Scientist: A phenylalanine on the target's first helix sits between two helices of our minibinder, so let's begin there. The target is an ArsR family transcriptional regulator from Hyphomonadaceae.

Target sequence: MNDEIASSAFAALGHPNRIRVLRMLVRAGPDGLTVTSLRERLGVPATTFAHHLKALAEAKLVIQDKRGRELYSTANYPLIRDLASFLMVECCVDSACPPQIMETEKNLS

Starting binder: DDADEIMAQIFYNLSKFIKGGGSKETQKTIKSLLKKLKKIKKSSPEVVKALDKMFENGNEIYAIIALIIIIIIFQ

Predicted complex (target, then binder):
Amino acid sequence: MNDEIASSAFAALGHPNRIRVLRMLVRAGPDGLTVTSLRERLGVPATTFAHHLKALAEAKLVIQDKRGRELYSTANYPLIRDLASFLMVECCVDSACPPQIMETEKNLS
Amino acid sequence: DDADEIMAQIFYNLSKFIKGGGSKETQKTIKSLLKKLKKIKKSSPEVVKALDKMFENGNEIYAIIALIIIIIIFQ
Repeated sequence: MNDEIASSAFAALGHPNRIRVLRMLVRAGPDGLTVTSLRERLGVPATTFAHHLKALAEAKLVIQDKRGRELYSTANYPLIRDLASFLMVECCVDSACPPQIMETEKNLS
Repeated sequence: DDADEIMAQIFYNLSKFIKGGGSKETQKTIKSLLKKLKKIKKSSPEVVKALDKMFENGNEIYAIIALIIIIIIFQ
């Protein structure tokens, strides 16, 4: 994952309503939610909701899919996992990897 | 609600940090926002315990933010 993709995704999450939409979709699971259900749960005007959903879709955090006559939104779990991994790799060397200071039988007694 | 506002500010500043090549000013802003989030989330012991572990290791905005993403968004 490159810095441009990660930076763009994090910028899209720079609004509390976009965080709430993503959280609702993550909690809904891989089947997602209809656009109507999302808008009803968020409780903002339709034009405001459409703007937030478009921003998330452009950042690829949300994937939209037609199922019959209904438009569904799902969280992009691979991208979300890659964003978490991107941050963990940048810091993992210092925090996640224990030093070689372990009690071992390497020391001959 | 207040937690979502602070998280939005953290993500915005993280985007700037990545785009701007790791400015020290942006890093200080993110650390301040994380301290505010810790105060609001002190009734969420999983988040508090995770933040305390990250601070003990002396590391670093990325690890703290990654853990917050995993715990708060994916719960």

Colleague: That is target F10. Binder helix 1 runs along the target from D3 to R23, while binder helix 4 covers target L87 and its neighbours. All structures and binding effects here are computed, not measured. Each design makes substitutions in the parent, the best binder so far.

Scientist: What does F11→M + I69→V do?

Colleague: It is predicted to bind worse, so the parent stays. Binder F11 rests against target F10, L13 and I19. Methionine loses I19, the shorter V69 loses target F10, and the binder shifts. Either substitution could be loosening the hydrophobic fit.

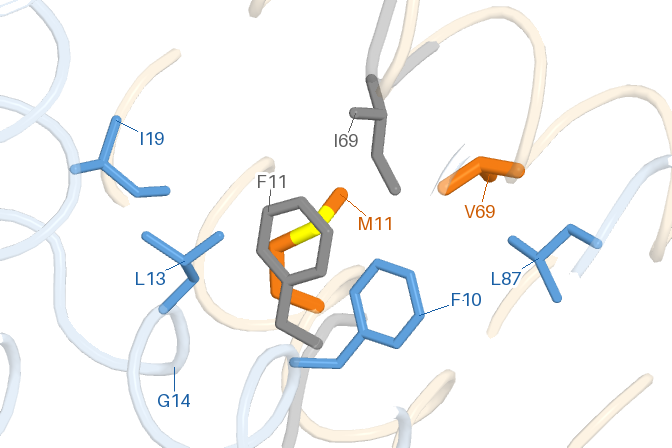
F11→M + I69→V near target F10, L13 and I19, with old side chains gray, new ones orange and the target blue. Each close-up shows one of several predicted models, with close polar atoms joined by dashes; some don't hold up in repeat predictions, and the text doesn't count them.

Scientist: And I70→E, in helix 4?

Colleague: Computed binding goes up, making this the parent. Glutamate gives up isoleucine's contact with target A84 and finds no steady partner. The binder moves: its I61, I65 and I68 gain target C91, M88 and F10 respectively, while its A66 leaves target L87. The benefit may come from that repositioning.

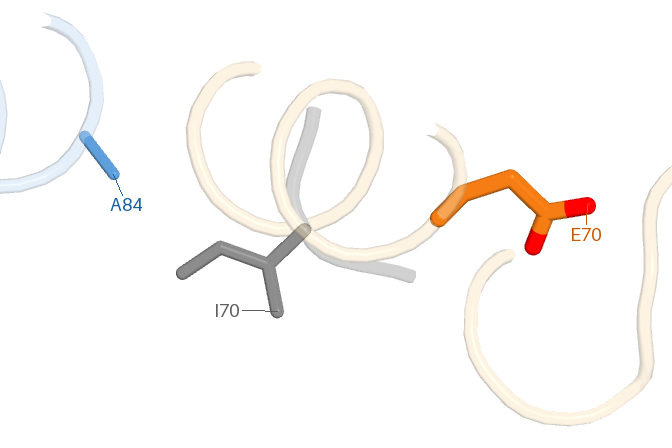
I70→E beside target A84.

Scientist: How about Y62→K?

Colleague: Predicted binding is about the same, and the tyrosine stays. It touches target C91 and hydrogen-bonds to the backbone of A96, whereas lysine lies against target C97 and P98. The exchange looks roughly even.

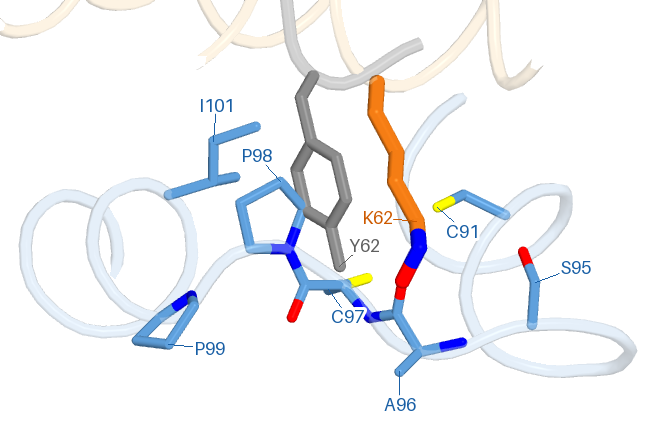
Y62→K near target C91, A96, C97 and P98.

Scientist: What happens with D4→V, early in helix 1?

Colleague: Computed binding drops sharply, so it isn't kept. The aspartate sits against target P16 and forms salt bridges with R20 and R23. Valine cannot make those, which may matter in this parent, but the variant has no reliable placement to inspect.

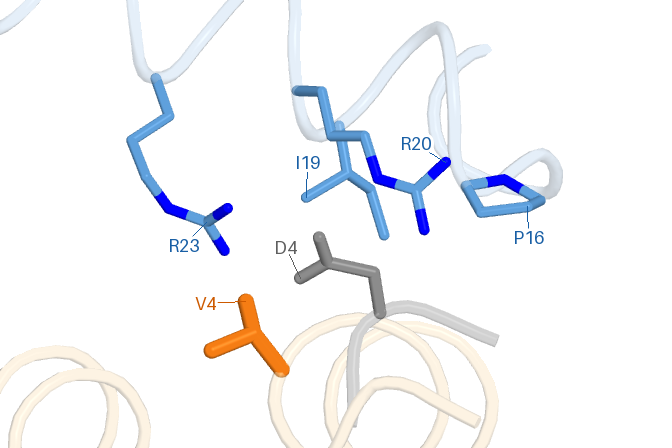
D4→V laid onto the earlier pose, near target P16, R20 and R23.

Scientist: And F11→Y?

Colleague: That is predicted to bind far worse, and F11 stays. The model no longer settles on a binding mode. Tyrosine adds only a hydroxyl, so I infer that the greasy pocket of target F10, L13 and I19 lacks room or a polar partner for it.

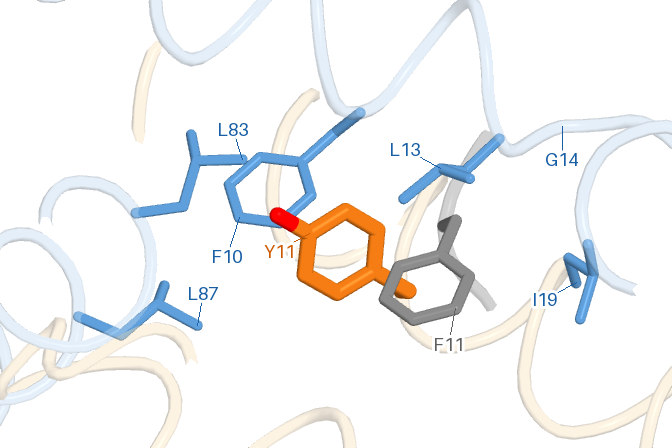
F11→Y laid onto the earlier pose, among target F10, L13 and I19.

Scientist: What about D4→V + L67→K + F74→L?

Colleague: This design is predicted to bind better and becomes the parent. V4 trades the salt bridges for packing against target P16, I19 and R20. L74 reaches target I80, where phenylalanine had no steady contact, and position 67 has no regular partner either way. As the pose shifts, binder Y62 and A66 regain target L87, and the contacts that I70→E brought disappear. Since D4→V alone does so badly, its effect evidently depends on the other substitutions.

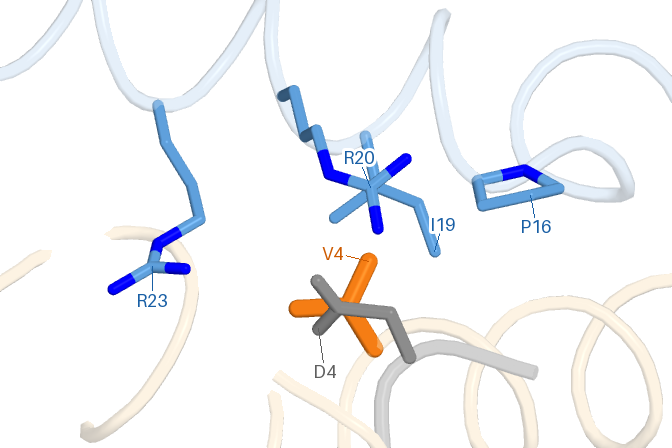
D4→V near target P16, I19, R20 and R23, with the old binder laid onto the new pose.

Scientist: Next, Q27→L + L74→M?

Colleague: Computed binding hardly moves, so neither is kept. Binder Q27, in helix 2, only grazes target Q100 and I101, and leucine has no lasting contact. M74 meets target I80 as leucine does, suggesting that either hydrophobic chain can serve.

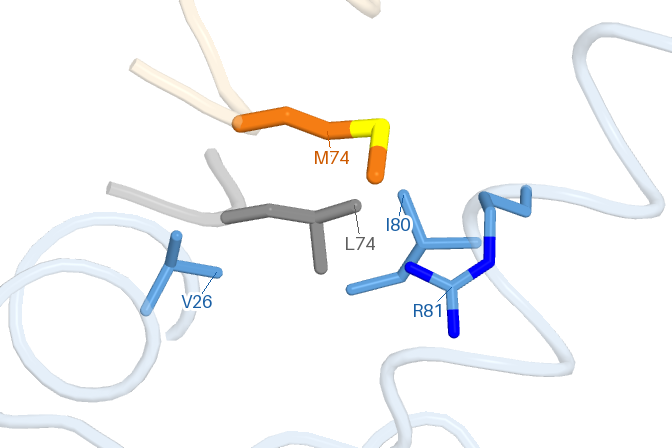
L74→M near target V26, I80 and R81.

Scientist: And F11→W + L14→A + E60→D?

Colleague: Predicted binding falls steeply, and the parent stands. There is no trustworthy pose. Tryptophan may crowd the F11 pocket, while alanine removes most of the leucine that covers target F10 and L87. Binder E60, in a loop, has no steady contact to lose, but the three effects can't be separated.

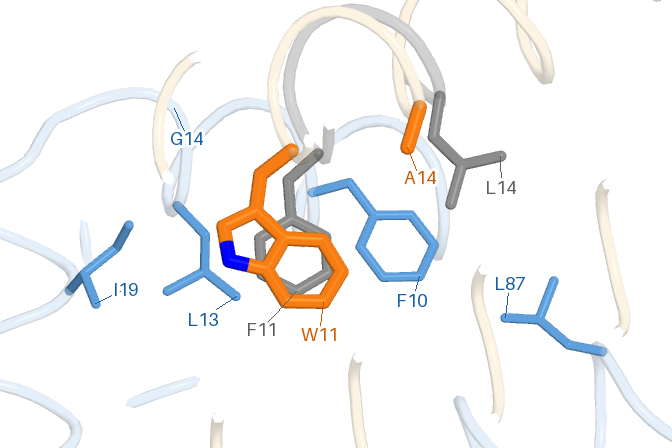
F11→W and L14→A near target F10, L13, I19 and L87.

Scientist: What comes of E5→F + L34→T?

Colleague: It is predicted to bind much worse and is dropped, with its placement left uncertain. Binder E5 leans on target P16, where a bulky ring may not fit. Binder L34 makes no steady target contact, though threonine, a poorer helix former, could unsettle helix 2. Both explanations are guesses.

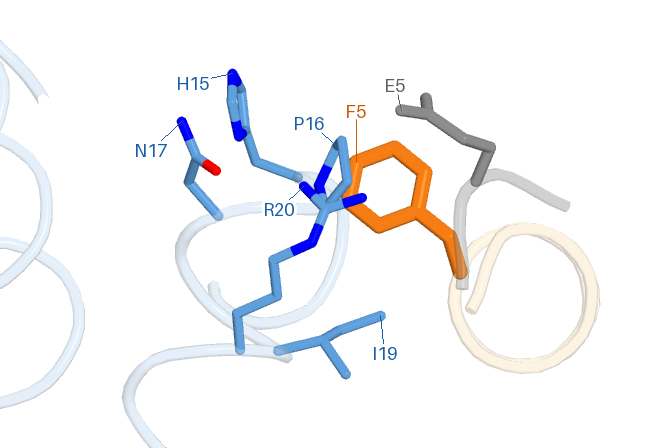
E5→F laid onto the earlier pose, near target H15, P16 and R20.

Scientist: How does F11→R + F17→I + G22→L fare?

Colleague: Computed binding goes far down, so the parent remains. No dependable complex emerges. Arginine would put a charge in the hydrophobic F11 pocket, a plausible cause. However, the design also replaces binder F17, which touches target I101, and a flexible loop glycine that brushes target P98.

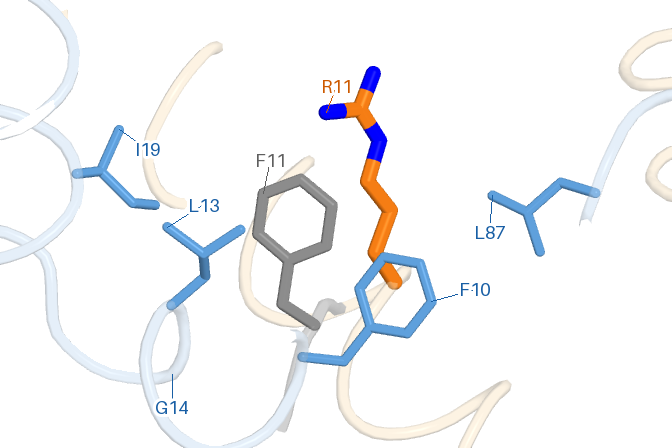
F11→R laid onto the earlier pose, among target F10, L13 and I19.

Scientist: And E60→P, in the loop before helix 4?

Colleague: Predicted binding is essentially unchanged, and we keep glutamate. It has no steady partner, and proline only skims target I101. The loop seems to tolerate the stiffer residue without profiting from it.

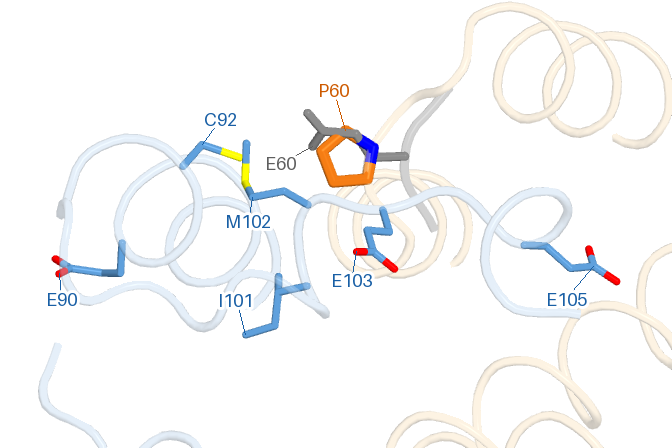
E60→P near target E90, C92 and I101.

Scientist: What about M7→L?

Colleague: It is predicted to bind about as well as the parent, which stays. Leucine sits more firmly against target I19 than methionine, and a shift brings binder A63 onto target M88. Those added contacts yield no evident gain.

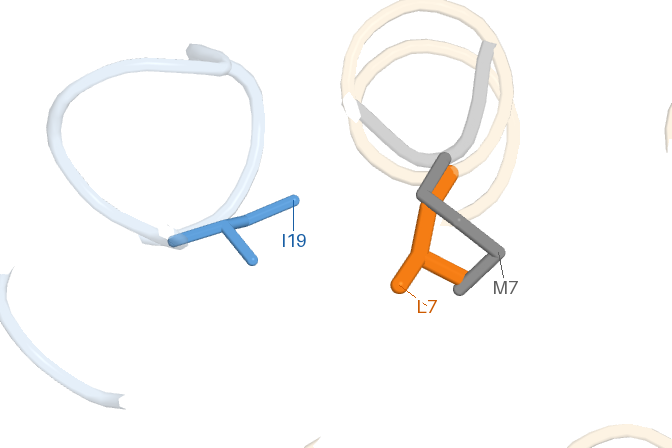
M7→L beside target I19.

Scientist: And V4→S + N59→T + E60→D?

Colleague: Computed binding holds level, so none is carried forward. Serine keeps target P16 and R20 but loses I19. Binder D60 picks up target C91, and position 59 remains without a steady partner. A small polar residue at 4 is apparently tolerated, at least in this combination.

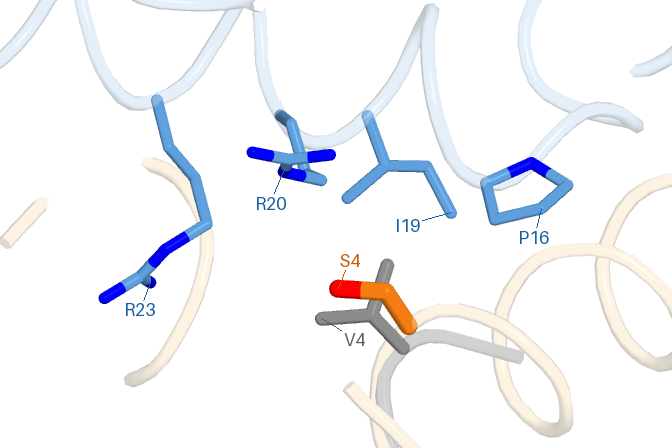
V4→S near target P16, I19, R20 and R23.

Scientist: What does F11→Q do?

Colleague: The design is predicted to bind far worse and is set aside. Its position on the target is unresolved. Glutamine replaces a flat hydrophobic ring with a polar amide, probably a poor match for target F10, L13 and I19.

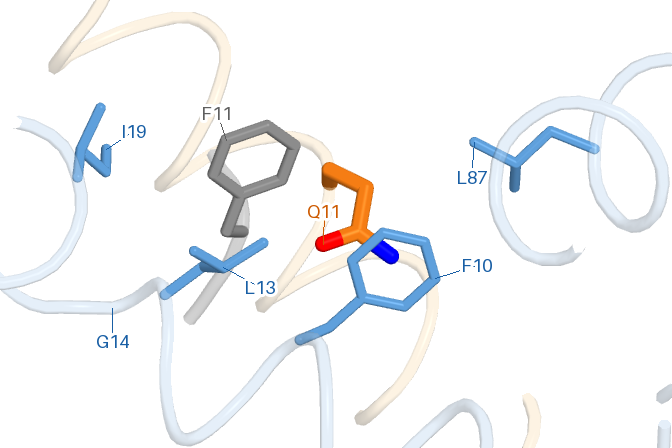
F11→Q laid onto the earlier pose, among target F10, L13 and I19.

Scientist: And A3→E, near the binder's N-terminus?

Colleague: Computed binding goes up, and this is the new parent. Neither residue contacts the target steadily. The pose shifts, with binder A63 gaining target M88 and binder I69 losing target A84, but that offers no clear explanation. Glutamate can stabilize the start of a helix, and might also be drawn toward the target's arginines.

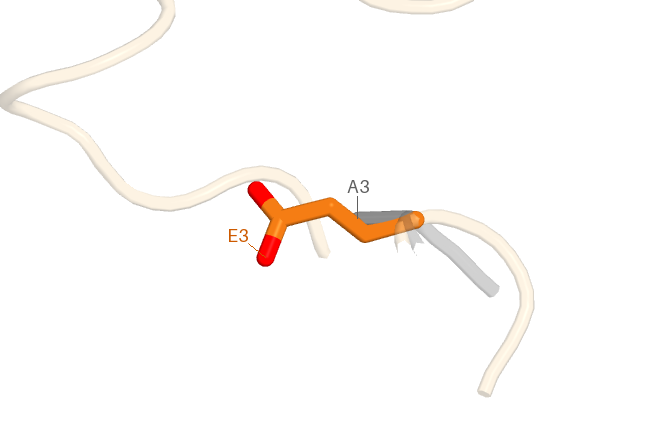
A3→E, with no target residue close enough to be drawn.

Scientist: What if position 4 goes back, V4→D?

Colleague: It is predicted to bind worse, so valine stays. Aspartate restores the salt bridges to target R20 and R23, and binder E3 also pairs with R23, but position 4 loses target I19. In this parent, valine's packing seems worth more than ion pairs that must compete with water.

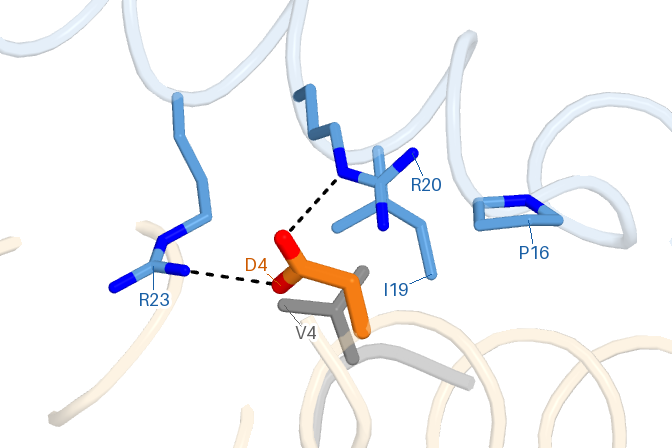
V4→D near target P16, I19, R20 and R23.

Scientist: How about E60→M?

Colleague: Predicted binding goes down, and the parent is unchanged. Glutamate just grazes target S95, whereas methionine settles against target P98 and I101. Meanwhile binder A63 gains target I101 and binder I73 loses target I80. Engaging the target's tail may cost a more useful contact at the far end of helix 4.

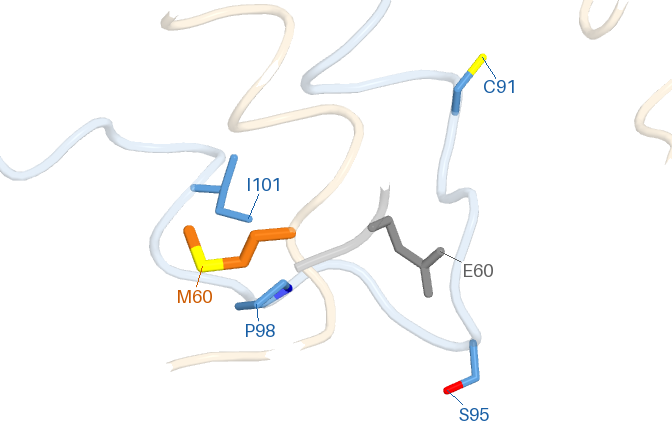
E60→M near target S95, P98 and I101.

Scientist: And Y62→K + I72→R?

Colleague: The pair is predicted to bind better and becomes the parent. K62 keeps target L87 but gives up C91. R72 retains isoleucine's backbone hydrogen bond to target R23, yet puts a positive charge near target R23 and R27, which would normally repel. The gain may lie elsewhere, as binder M7 now packs against target I19 and binder L74 against target R81. Y62→K alone is neutral in an earlier parent, so I can't assign the credit here.

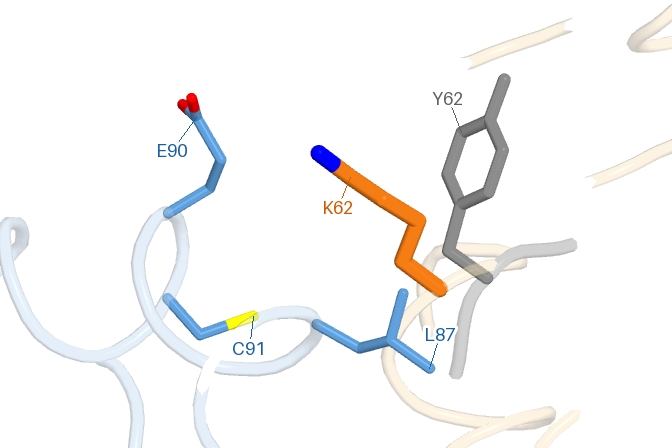
Y62→K near target L87, E90 and C91.

Scientist: What about Y12→H + S15→W + I18→R?

Colleague: Computed binding goes down, and we keep the parent. W15 still touches target S7, F10 and A11 but loses serine's hydrogen bonds to S7. R18 forms salt bridges with target D3 and E90 while staying against F10 and F86. H12, like tyrosine, only brushes the target. Binder I69 and I73 also lose target F10 and I80. The new ion pairs may not repay the lost hydrogen bonds and packing.

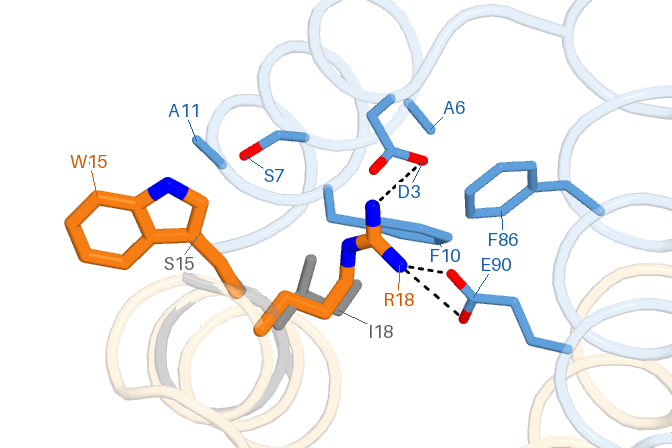
S15→W and I18→R near target D3, S7, F10 and E90, with the old binder laid onto the new pose.

Scientist: Which design is best overall?

Colleague: The one carrying A3→E + D4→V + Y62→K + L67→K + I70→E + I72→R + F74→L. It is predicted to bind far better than the start, with a confidently modelled interface.

Final binder: DDEVEIMAQIFYNLSKFIKGGGSKETQKTIKSLLKKLKKIKKSSPEVVKALDKMFENGNEIKAIIAKIIEIRILQ

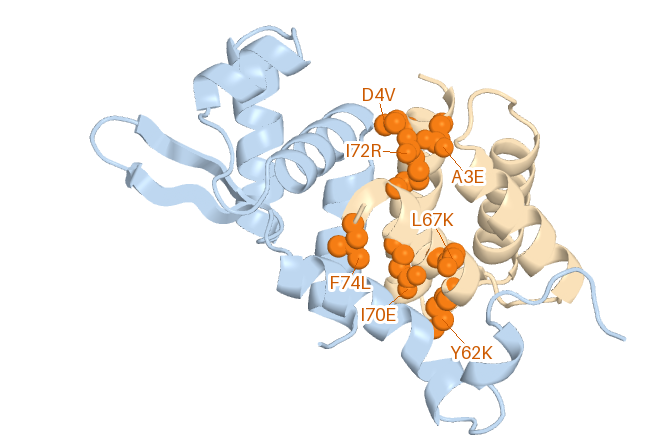
The final complex, with the target pale blue, the binder pale orange and side chains that differ from the start as orange spheres.

Scientist: So what does this target want from a binder?

Colleague: The predictions favor hydrophobic cover around target F10, supplied by binder F11, L14, I18 and I69. Phenylalanine at 11 is the clearest preference: tyrosine and glutamine each do badly alone, and every combination that replaces it fares worse. Beside it, the best design keeps a small A8 against target G14 to P16, and S15 hydrogen-bonded to target S7.

Along helix 4, the favored arrangement puts binder A63, I65 and A66 over target L87 and M88, with aliphatic side chains at 73 and 74 on target I80. Glutamate is favored at binder positions 3 and 70 despite making no steady contact. Position 4 depends on context, preferring aspartate to valine in an early parent and valine to aspartate in a later one.

The predictions argue against polar or oversized residues at 11, against methionine at 60, and against assuming that an extra salt bridge repays lost packing.